# Side-chain swaps in a nanobody against Acinetobacter ribosome silencing factor

The modelled binding site on the ribosome silencing factor of Acinetobacter posed a problem of mixed chemistry. Leucine, isoleucine and aromatic side chains lay among glutamates and polar amides, across helices and an adjoining strand region. A binder had to cover the oily surface while accommodating groups that are costly to strip of water.

The target sequence, possibly one domain of the protein, was: MQAITKKQLLELVNAEVDKLIEDDETLVISDVKQEGHIFVFYADDLLNNPERIILAQEIIEKVEPLFRGKYILID

The starting binder was a 120-residue nanobody: QVQLQESGGGLVQAGGSLRLSCAASGSISSKSIMGWYRQAPGKQRELVAAIFNDVKISYANSVKGRFTISRDNAANTVYLQMNSLKPEDTAVYYCNVLRDGSLRPEDNYWGQGTQVTVSS

The predicted pose of the binder on its target:
Amino acid sequence: MQAITKKQLLELVNAEVDKLIEDDETLVISDVKQEGHIFVFYADDLLNNPERIILAQEIIEKVEPLFRGKYILID
Amino acid sequence: QVQLQESGGGLVQAGGSLRLSCAASGSISSKSIMGWYRQAPGKQRELVAAIFNDVKISYANSVKGRFTISRDNAANTVYLQMNSLKPEDTAVYYCNVLRDGSLRPEDNYWGQGTQVTVSS
Repeated sequence: MQAITKKQLLELVNAEVDKLIEDDETLVISDVKQEGHIFVFYADDLLNNPERIILAQEIIEKVEPLFRGKYILID
Repeated sequence: QVQLQESGGGLVQAGGSLRLSCAASGSISSKSIMGWYRQAPGKQRELVAAIFNDVKISYANSVKGRFTISRDNAANTVYLQMNSLKPEDTAVYYCNVLRDGSLRPEDNYWGQGTQVTVSS
């Protein structure tokens, strides 16, 4: 496993998210916690835009597996 | 875990009103987002209304001014008051809780749904 900061991981995750969303959609992953070998993601904007929860979950189900088991958060 | 129980659906004439209730069992934090979604036959599930921390409320444009979401924290229950109902409001209405705001699928809870049918 490779050590990574939260900031670095979020940059990689958001790059993958950007590949999956349509041009008129926005989704920014704003926080992450590591629970064992999986990552749990959060998007602050969902507090103001709850209509995007389903989209966000669909995207994260595709994105999180790209990172699980490969990194360990150091901060 | 969170379990959700919806009630209040039924058949109503256009122009009428219904009040949906969703009682949540289990631990619901102040960071959780509670809401109502609906799905009509052949359509995607869409947000109707959501509430966060009793203060931040969001409505679909199609229901603004007609529907009101509210939350009773002591009863761990969310409500949807639906007024001036139209036939296009006909759908299965689902209660939703996103526990702690987490995008983890296991933190997203759905009720079984309650049918709302608005006759013309």

All structures and binding effects described here were computed, and none was measured experimentally. Residues are numbered sequentially along each chain, without an antibody numbering scheme.

In the starting model, the nanobody's framework and its CDR1 and CDR2 loops covered the helical surface from target Leu47 to Ile54, while CDR3 reached the strand residues and target Gln57, Ile60 and Glu61. Each candidate carried one binder swap and was compared with the parent sequence, meaning the best design up to that point.

## Serine 102 to glycine

With serine 102 changed to glycine, the complex was predicted to form less readily. Ser102, in CDR3, had rested against target Tyr42, but the candidate could not be placed on the target with confidence. Glycine removes the side chain and loosens the backbone, either of which may have mattered. Serine was kept.

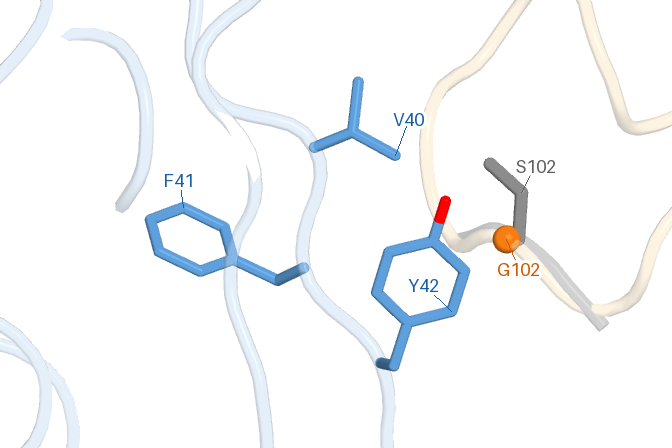
Serine 102 to glycine near target Val40, Phe41 and Tyr42, with the old side chain in gray, the new in orange and target residues in blue. These views use one predicted model apiece and draw its polar contacts as dashes; the text follows the consensus of the predictions, so the two can differ.

## Serine 102 to valine

The serine 102 to valine variant's predicted affinity decreased. Again no reliable binding arrangement emerged, so contacts could not explain the result. Since both removing the side chain and making it branched and nonpolar fared poorly, a small polar residue may have suited the spot beside target Tyr42. The parent sequence stood.

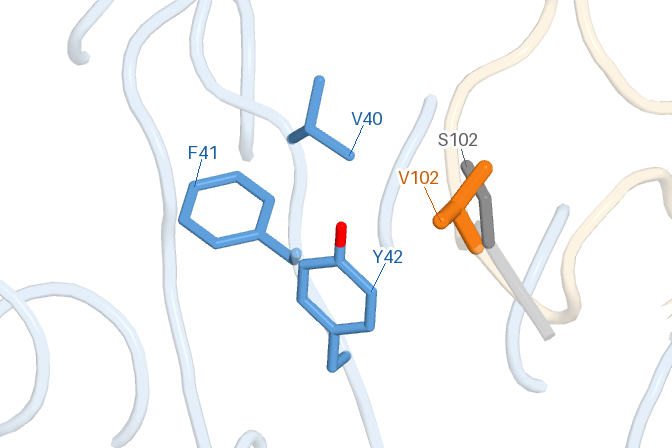
Serine 102 to valine, with target Val40, Phe41 and Tyr42.

## Proline 105 to arginine

Under the swap of proline 105 to arginine, modelled affinity moved upward. The CDR3 proline had simply leaned on target Glu61, whereas arginine formed a salt bridge with it. Giving this helical carboxylate an oppositely charged partner was the likely benefit. The candidate became the parent sequence.

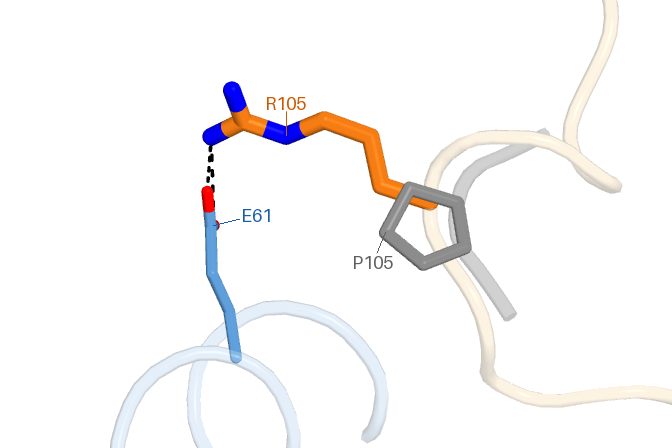
Proline 105 to arginine beside target Glu61.

## Arginine 104 to tyrosine

When arginine 104 was changed to tyrosine, the complex was expected to form less readily. In CDR3, Arg104 had lain across target Ile38 and Val40 and formed a salt bridge with Glu35. Tyrosine preserved the hydrophobic contacts but not the charge pair, and binder Leu47 also left target Pro50. Covering the strand residues alone was apparently insufficient, and arginine stayed.

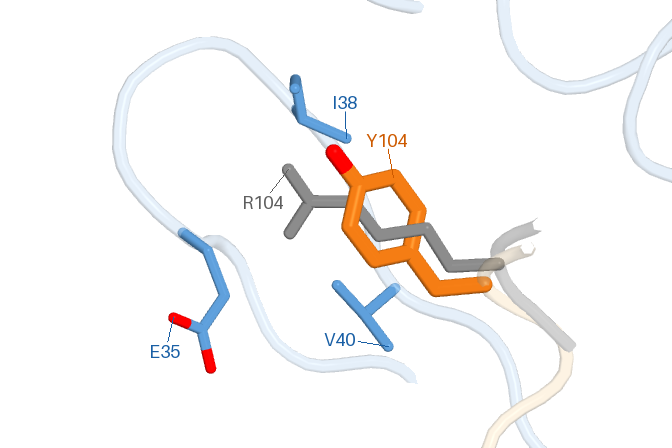
Arginine 104 to tyrosine, with target Glu35, Ile38 and Val40.

## Arginine 105 to lysine

The arginine 105 to lysine variant's computed affinity was roughly maintained. Lysine reproduced the salt bridge with target Glu61, suggesting that a positive charge on a long side chain mattered more than the shape of the charged group. With no clear gain, the parent sequence retained arginine.

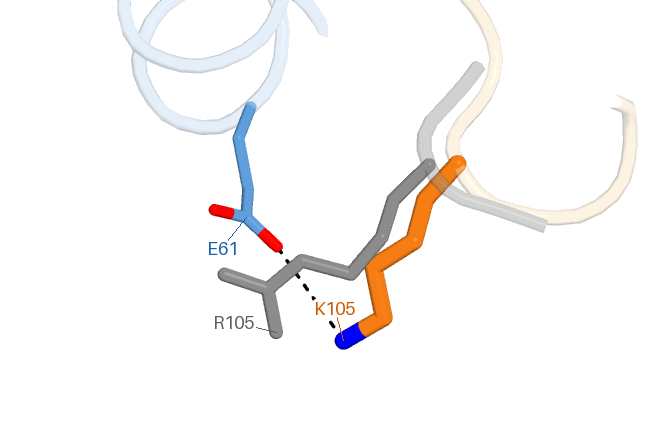
Arginine 105 to lysine beside target Glu61.

## Glycine 101 to glutamate

Under the swap of glycine 101 to glutamate, predicted affinity moved downward. The CDR3 glycine had only grazed target Phe41 and Tyr42, and the glutamate lay against target Leu47. This added contact brought a carboxylate near a hydrocarbon side chain, and it may also have restricted a backbone that needed glycine's freedom. The swap was dropped.

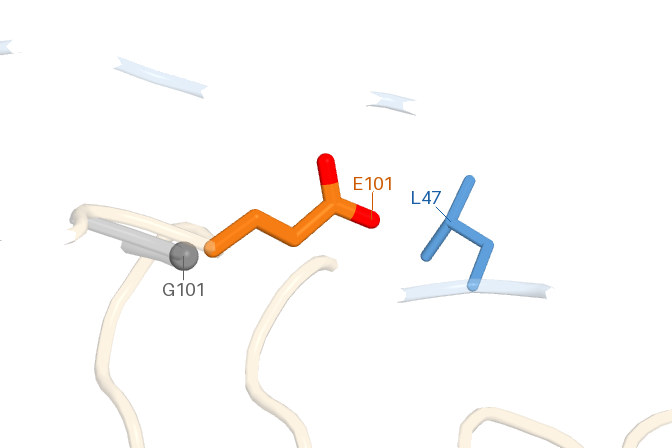
Glycine 101 to glutamate near target Leu47.

## Arginine 104 to glycine

With arginine 104 changed to glycine, the modelled complex formed less readily. The salt bridge to target Glu35 and the contact with Ile38 disappeared, leaving a faint touch on Val40, and neighboring binder Leu103 lost target Tyr42. Glycine and tyrosine both forfeited the charge pair, which pointed to it as an important part of arginine's role. Arg104 remained.

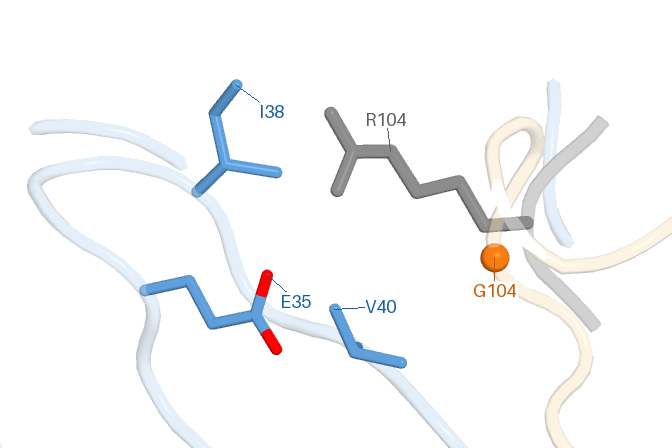
Arginine 104 to glycine, with target Glu35, Ile38 and Val40.

## Isoleucine 33 to valine

The isoleucine 33 to valine variant's expected affinity decreased. In CDR1, Ile33 had contacted target Leu47 and Ile53, but valine merely brushed Leu47 and Pro50. Binder Leu103 also lost target Leu46. Although similar in chemistry, valine is one carbon shorter and probably left this hydrophobic surface less well covered. Isoleucine was kept.

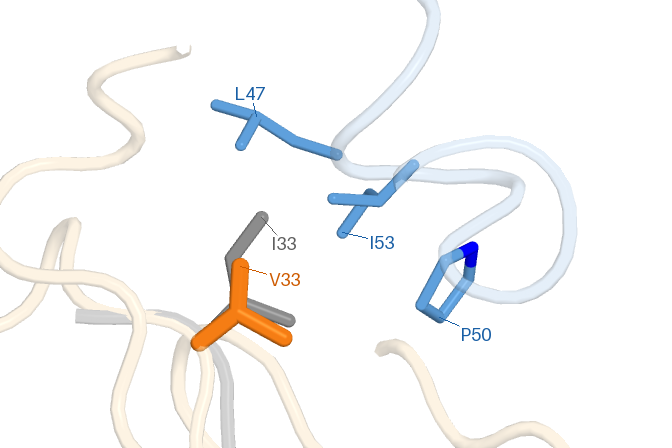
Isoleucine 33 to valine, with target Leu47, Pro50 and Ile53.

## Leucine 98 to arginine

Under the swap of leucine 98 to arginine, predicted affinity moved sharply upward. The new CDR3 side chain preserved leucine's contact with target Ile53 and added a hydrogen bond to Gln57. Binder Arg105 also settled against that glutamine, while binder Asn108 gave up its hydrogen bond to it. Binder Ile33 lost target Ile53, and binder Leu103 lost target Leu46.

Arginine's hydrocarbon stem and polar tip plausibly suited a place where an oily residue adjoined an amide. The candidate became the parent sequence, carrying Arg98 and Arg105.

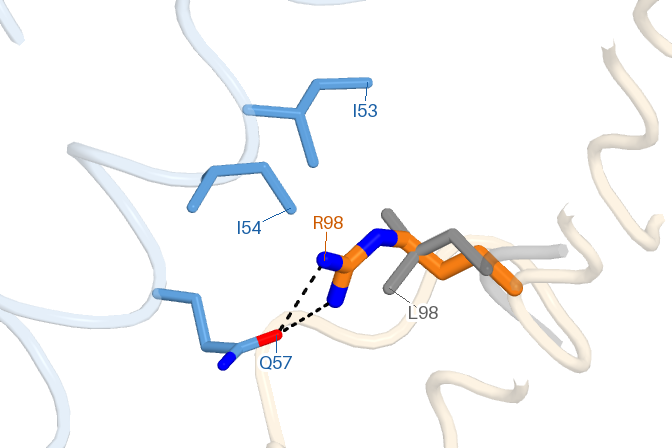
Leucine 98 to arginine, with target Ile53, Ile54 and Gln57.

## Phenylalanine 52 to tyrosine

With phenylalanine 52 changed to tyrosine, the complex was predicted to form about as readily. Either ring at this CDR2 position rested on target Leu47, and the added hydroxyl made no hydrogen bond to the target. The aromatic surface seemed to be what counted, and phenylalanine was retained.

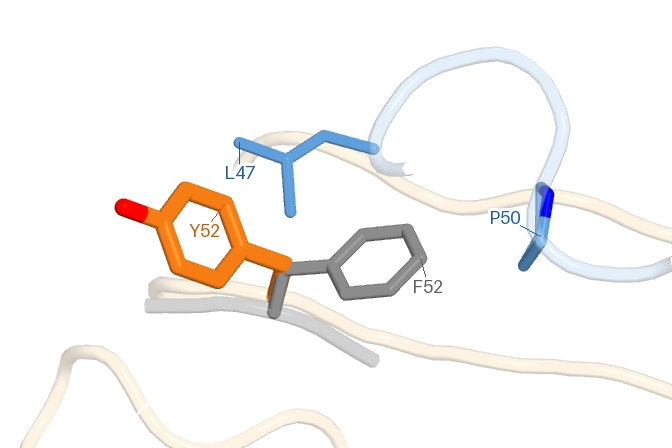
Phenylalanine 52 to tyrosine near target Leu47 and Pro50.

## Leucine 103 to phenylalanine

The leucine 103 to phenylalanine variant's modelled affinity decreased greatly. Leu103, in CDR3, had nestled among target Phe41, Tyr42, Ala56 and Ile60, with a backbone-to-backbone hydrogen bond to Phe41. Phenylalanine kept that bond and the contacts with Ala56 and Ile60, but traded packing against the two aromatic residues for Ala43, Leu46 and Gln57. Its backbone also bonded to Gln57.

Meanwhile, binder Arg104 lost target Ile38, and binder Arg105 no longer lay closely against Gln57 and Glu61. The larger ring probably fitted only by disturbing its neighbors. Leucine stayed.

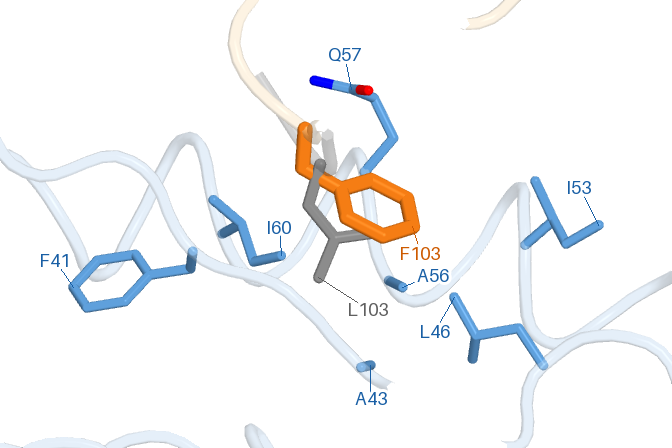
Leucine 103 to phenylalanine among target Phe41, Ala43, Leu46, Ile53, Ala56, Gln57 and Ile60.

## Leucine 103 to valine

Under the swap of leucine 103 to valine, computed affinity moved far downward. Valine kept the backbone bond and the contacts with target Phe41, Ala56 and Ile60, but lost Tyr42. Binder Arg98 lost its bond to Gln57, while binder Phe52 and Arg104 left target Leu47 and Ile38, respectively. A hydrogen bond from binder Tyr37 to the target Pro50 backbone and a contact from binder Lys56 to target Asn48 did not compensate.

Both a larger and a smaller hydrophobic residue thus fared badly despite an intact backbone bond, implying a pocket selective for shape. The parent sequence was unchanged.

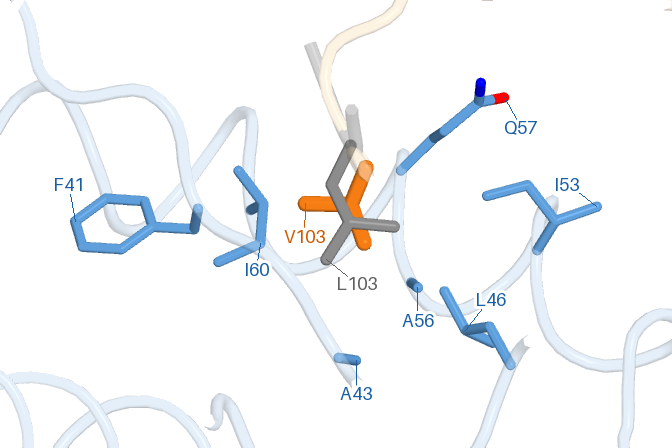
Leucine 103 to valine among target Phe41, Ala43, Leu46, Ile53, Ala56, Gln57 and Ile60.

## Arginine 98 to histidine

When arginine 98 was changed to histidine, the complex was expected to form less readily. Histidine touched target Ile53, Ile54 and Gln57, but lacked the hydrogen bond to Gln57, and binder Arg105 lost its contact with that residue too. Binder Ile33 shifted from target Leu47 to Pro50 and Ile53, binder Tyr37 gained target Ile54, and binder Leu47 left target Pro50. Broader contact at position 98 apparently could not replace arginine's polar reach, so Arg98 was kept.

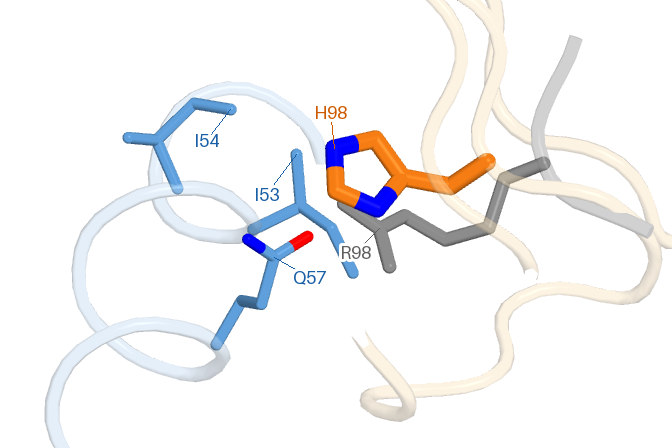
Arginine 98 to histidine, with target Ile53, Ile54 and Gln57.

## Lysine 56 to leucine

The lysine 56 to leucine variant's predicted affinity decreased. In CDR2, Lys56 had lain along target Leu47 and hydrogen-bonded to Asn48. The candidate bound in a different orientation, with Leu56 against target Phe41, Tyr42, Ala56 and Ile60, the pocket previously filled by binder Leu103. Exchanging a polar contact for another hydrophobic side chain may have encouraged this less favorable arrangement. Lysine was retained.

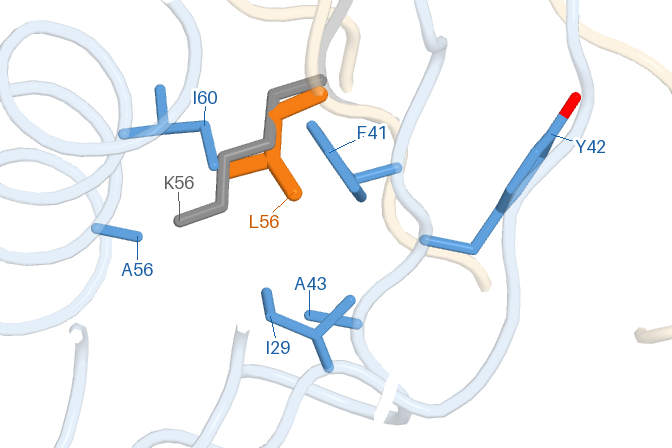
Lysine 56 to leucine, with the old binder overlaid on the new pose beside target Ile29, Phe41, Tyr42, Ala43, Ala56 and Ile60.

## Arginine 105 to asparagine

Under the swap of arginine 105 to asparagine, modelled affinity fell steeply. Asparagine contacted target Gln57 and hydrogen-bonded to it, but no longer engaged Glu61. Arginine and lysine had both formed the salt bridge that proline and asparagine lacked, supporting the inference that this position needed a positive charge. Arg105 stayed.

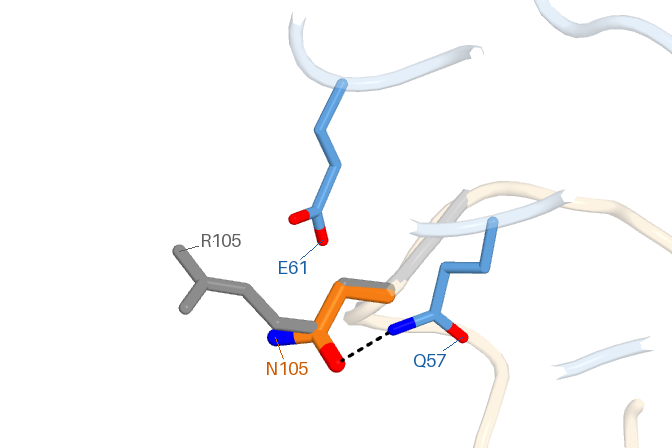
Arginine 105 to asparagine, with target Gln57 and Glu61.

## Aspartate 107 to asparagine

With aspartate 107 changed to asparagine, the complex was predicted to form much less readily. This CDR3 residue had little direct contact in either form, skimming target Val40 before and Gln57 afterward. Yet the binder shifted: its Ile33 left target Leu47, and its Leu47 and Ala50 left target Pro50. New contacts from binder Lys56 to target Asn48 and binder Arg98 to target Ile54 appeared, along with a hydrogen bond from binder Ser58 to target Glu51.

The residue's own target contacts did not explain so large an effect. Its negative charge may have helped organize the arginine-rich loop, and aspartate was kept.

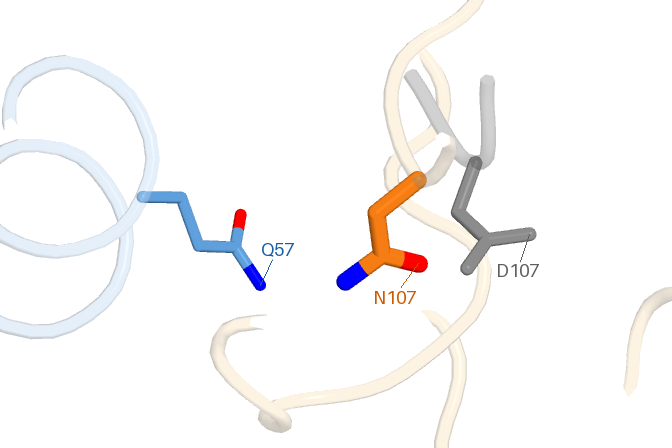
Aspartate 107 to asparagine near target Gln57, with the old binder overlaid on the new pose.

## Arginine 98 to glycine

The arginine 98 to glycine variant's expected affinity decreased greatly. Glycine made no lasting contact with the target, giving up both Ile53 and Gln57, and binder Arg105 also lost Gln57. Binder Tyr37 and Arg45 gained contact with target Ile54, and binder Asn108 recovered its hydrogen bond to Gln57, without rescuing the candidate. Of the residues tried at position 98, only arginine both covered Ile53 and bonded to Gln57, which probably explained its advantage. It was retained.

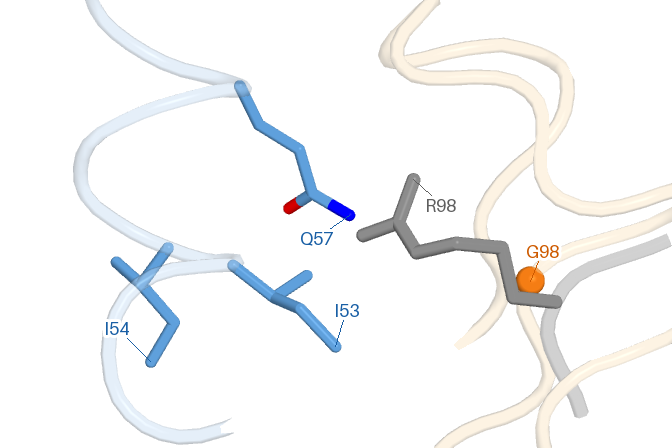
Arginine 98 to glycine, with target Ile53, Ile54 and Gln57.

## Serine 58 to glutamate

Under the swap of serine 58 to glutamate, predicted affinity dropped sharply. Ser58, in CDR2, had sat against target Pro50, whereas glutamate made only glancing contact with target Leu47 and Asn48. Binder Ala50 also lost Pro50, and binder Leu47 lost both Pro50 and Glu51. A larger, negative side chain probably suited this close approach poorly, especially with target Glu51 nearby. The swap was not carried forward.

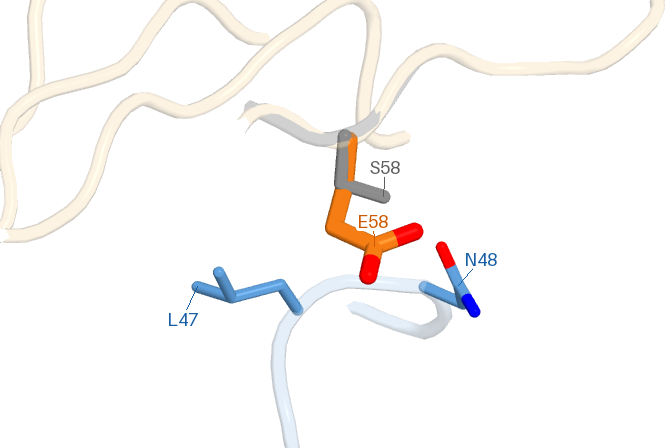
Serine 58 to glutamate near target Leu47 and Asn48, with the old binder overlaid on the new pose.

## The final design

The best design combined proline 105 to arginine with leucine 98 to arginine. It was predicted to bind far better than the starting nanobody, although its modelled interface was only moderately confident.

Its sequence was: QVQLQESGGGLVQAGGSLRLSCAASGSISSKSIMGWYRQAPGKQRELVAAIFNDVKISYANSVKGRFTISRDNAANTVYLQMNSLKPEDTAVYYCNVRRDGSLRREDNYWGQGTQVTVSS

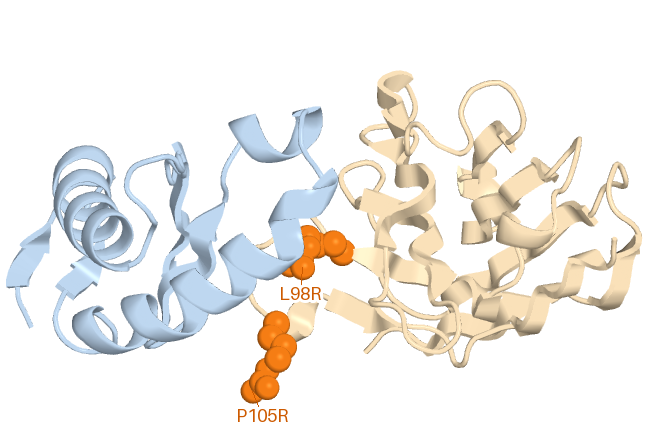
The whole final complex, with the target in pale blue, the binder in pale orange and the changed side chains, Arg98 and Arg105, as orange spheres.

## What the predictions favored at this site

The predictions favored a CDR3 with a closely fitted hydrophobic anchor and long, positive side chains around it. Binder Leu103 filled the pocket of target Phe41, Tyr42, Ala56 and Ile60 while bonding to the Phe41 backbone. Arginine at 104 paired with target Glu35 across Ile38 and Val40, arginine or lysine at 105 paired with target Glu61, and arginine at 98 joined target Ile53 to Gln57.

Outside CDR3, target Leu47 was best covered by binder Ile33 and either phenylalanine or tyrosine at 52, with binder Lys56 bonding to the adjacent Asn48. Target Pro50 lay against binder Leu47, Ala50 and the small Ser58.

The models argued against resizing Leu103, shortening Ile33, removing the positive residues at 56, 98, 104 or 105, and placing glutamate at 58 or 101. They also favored keeping Ser102 and Asp107, whose importance was greater than their modest target contacts suggested.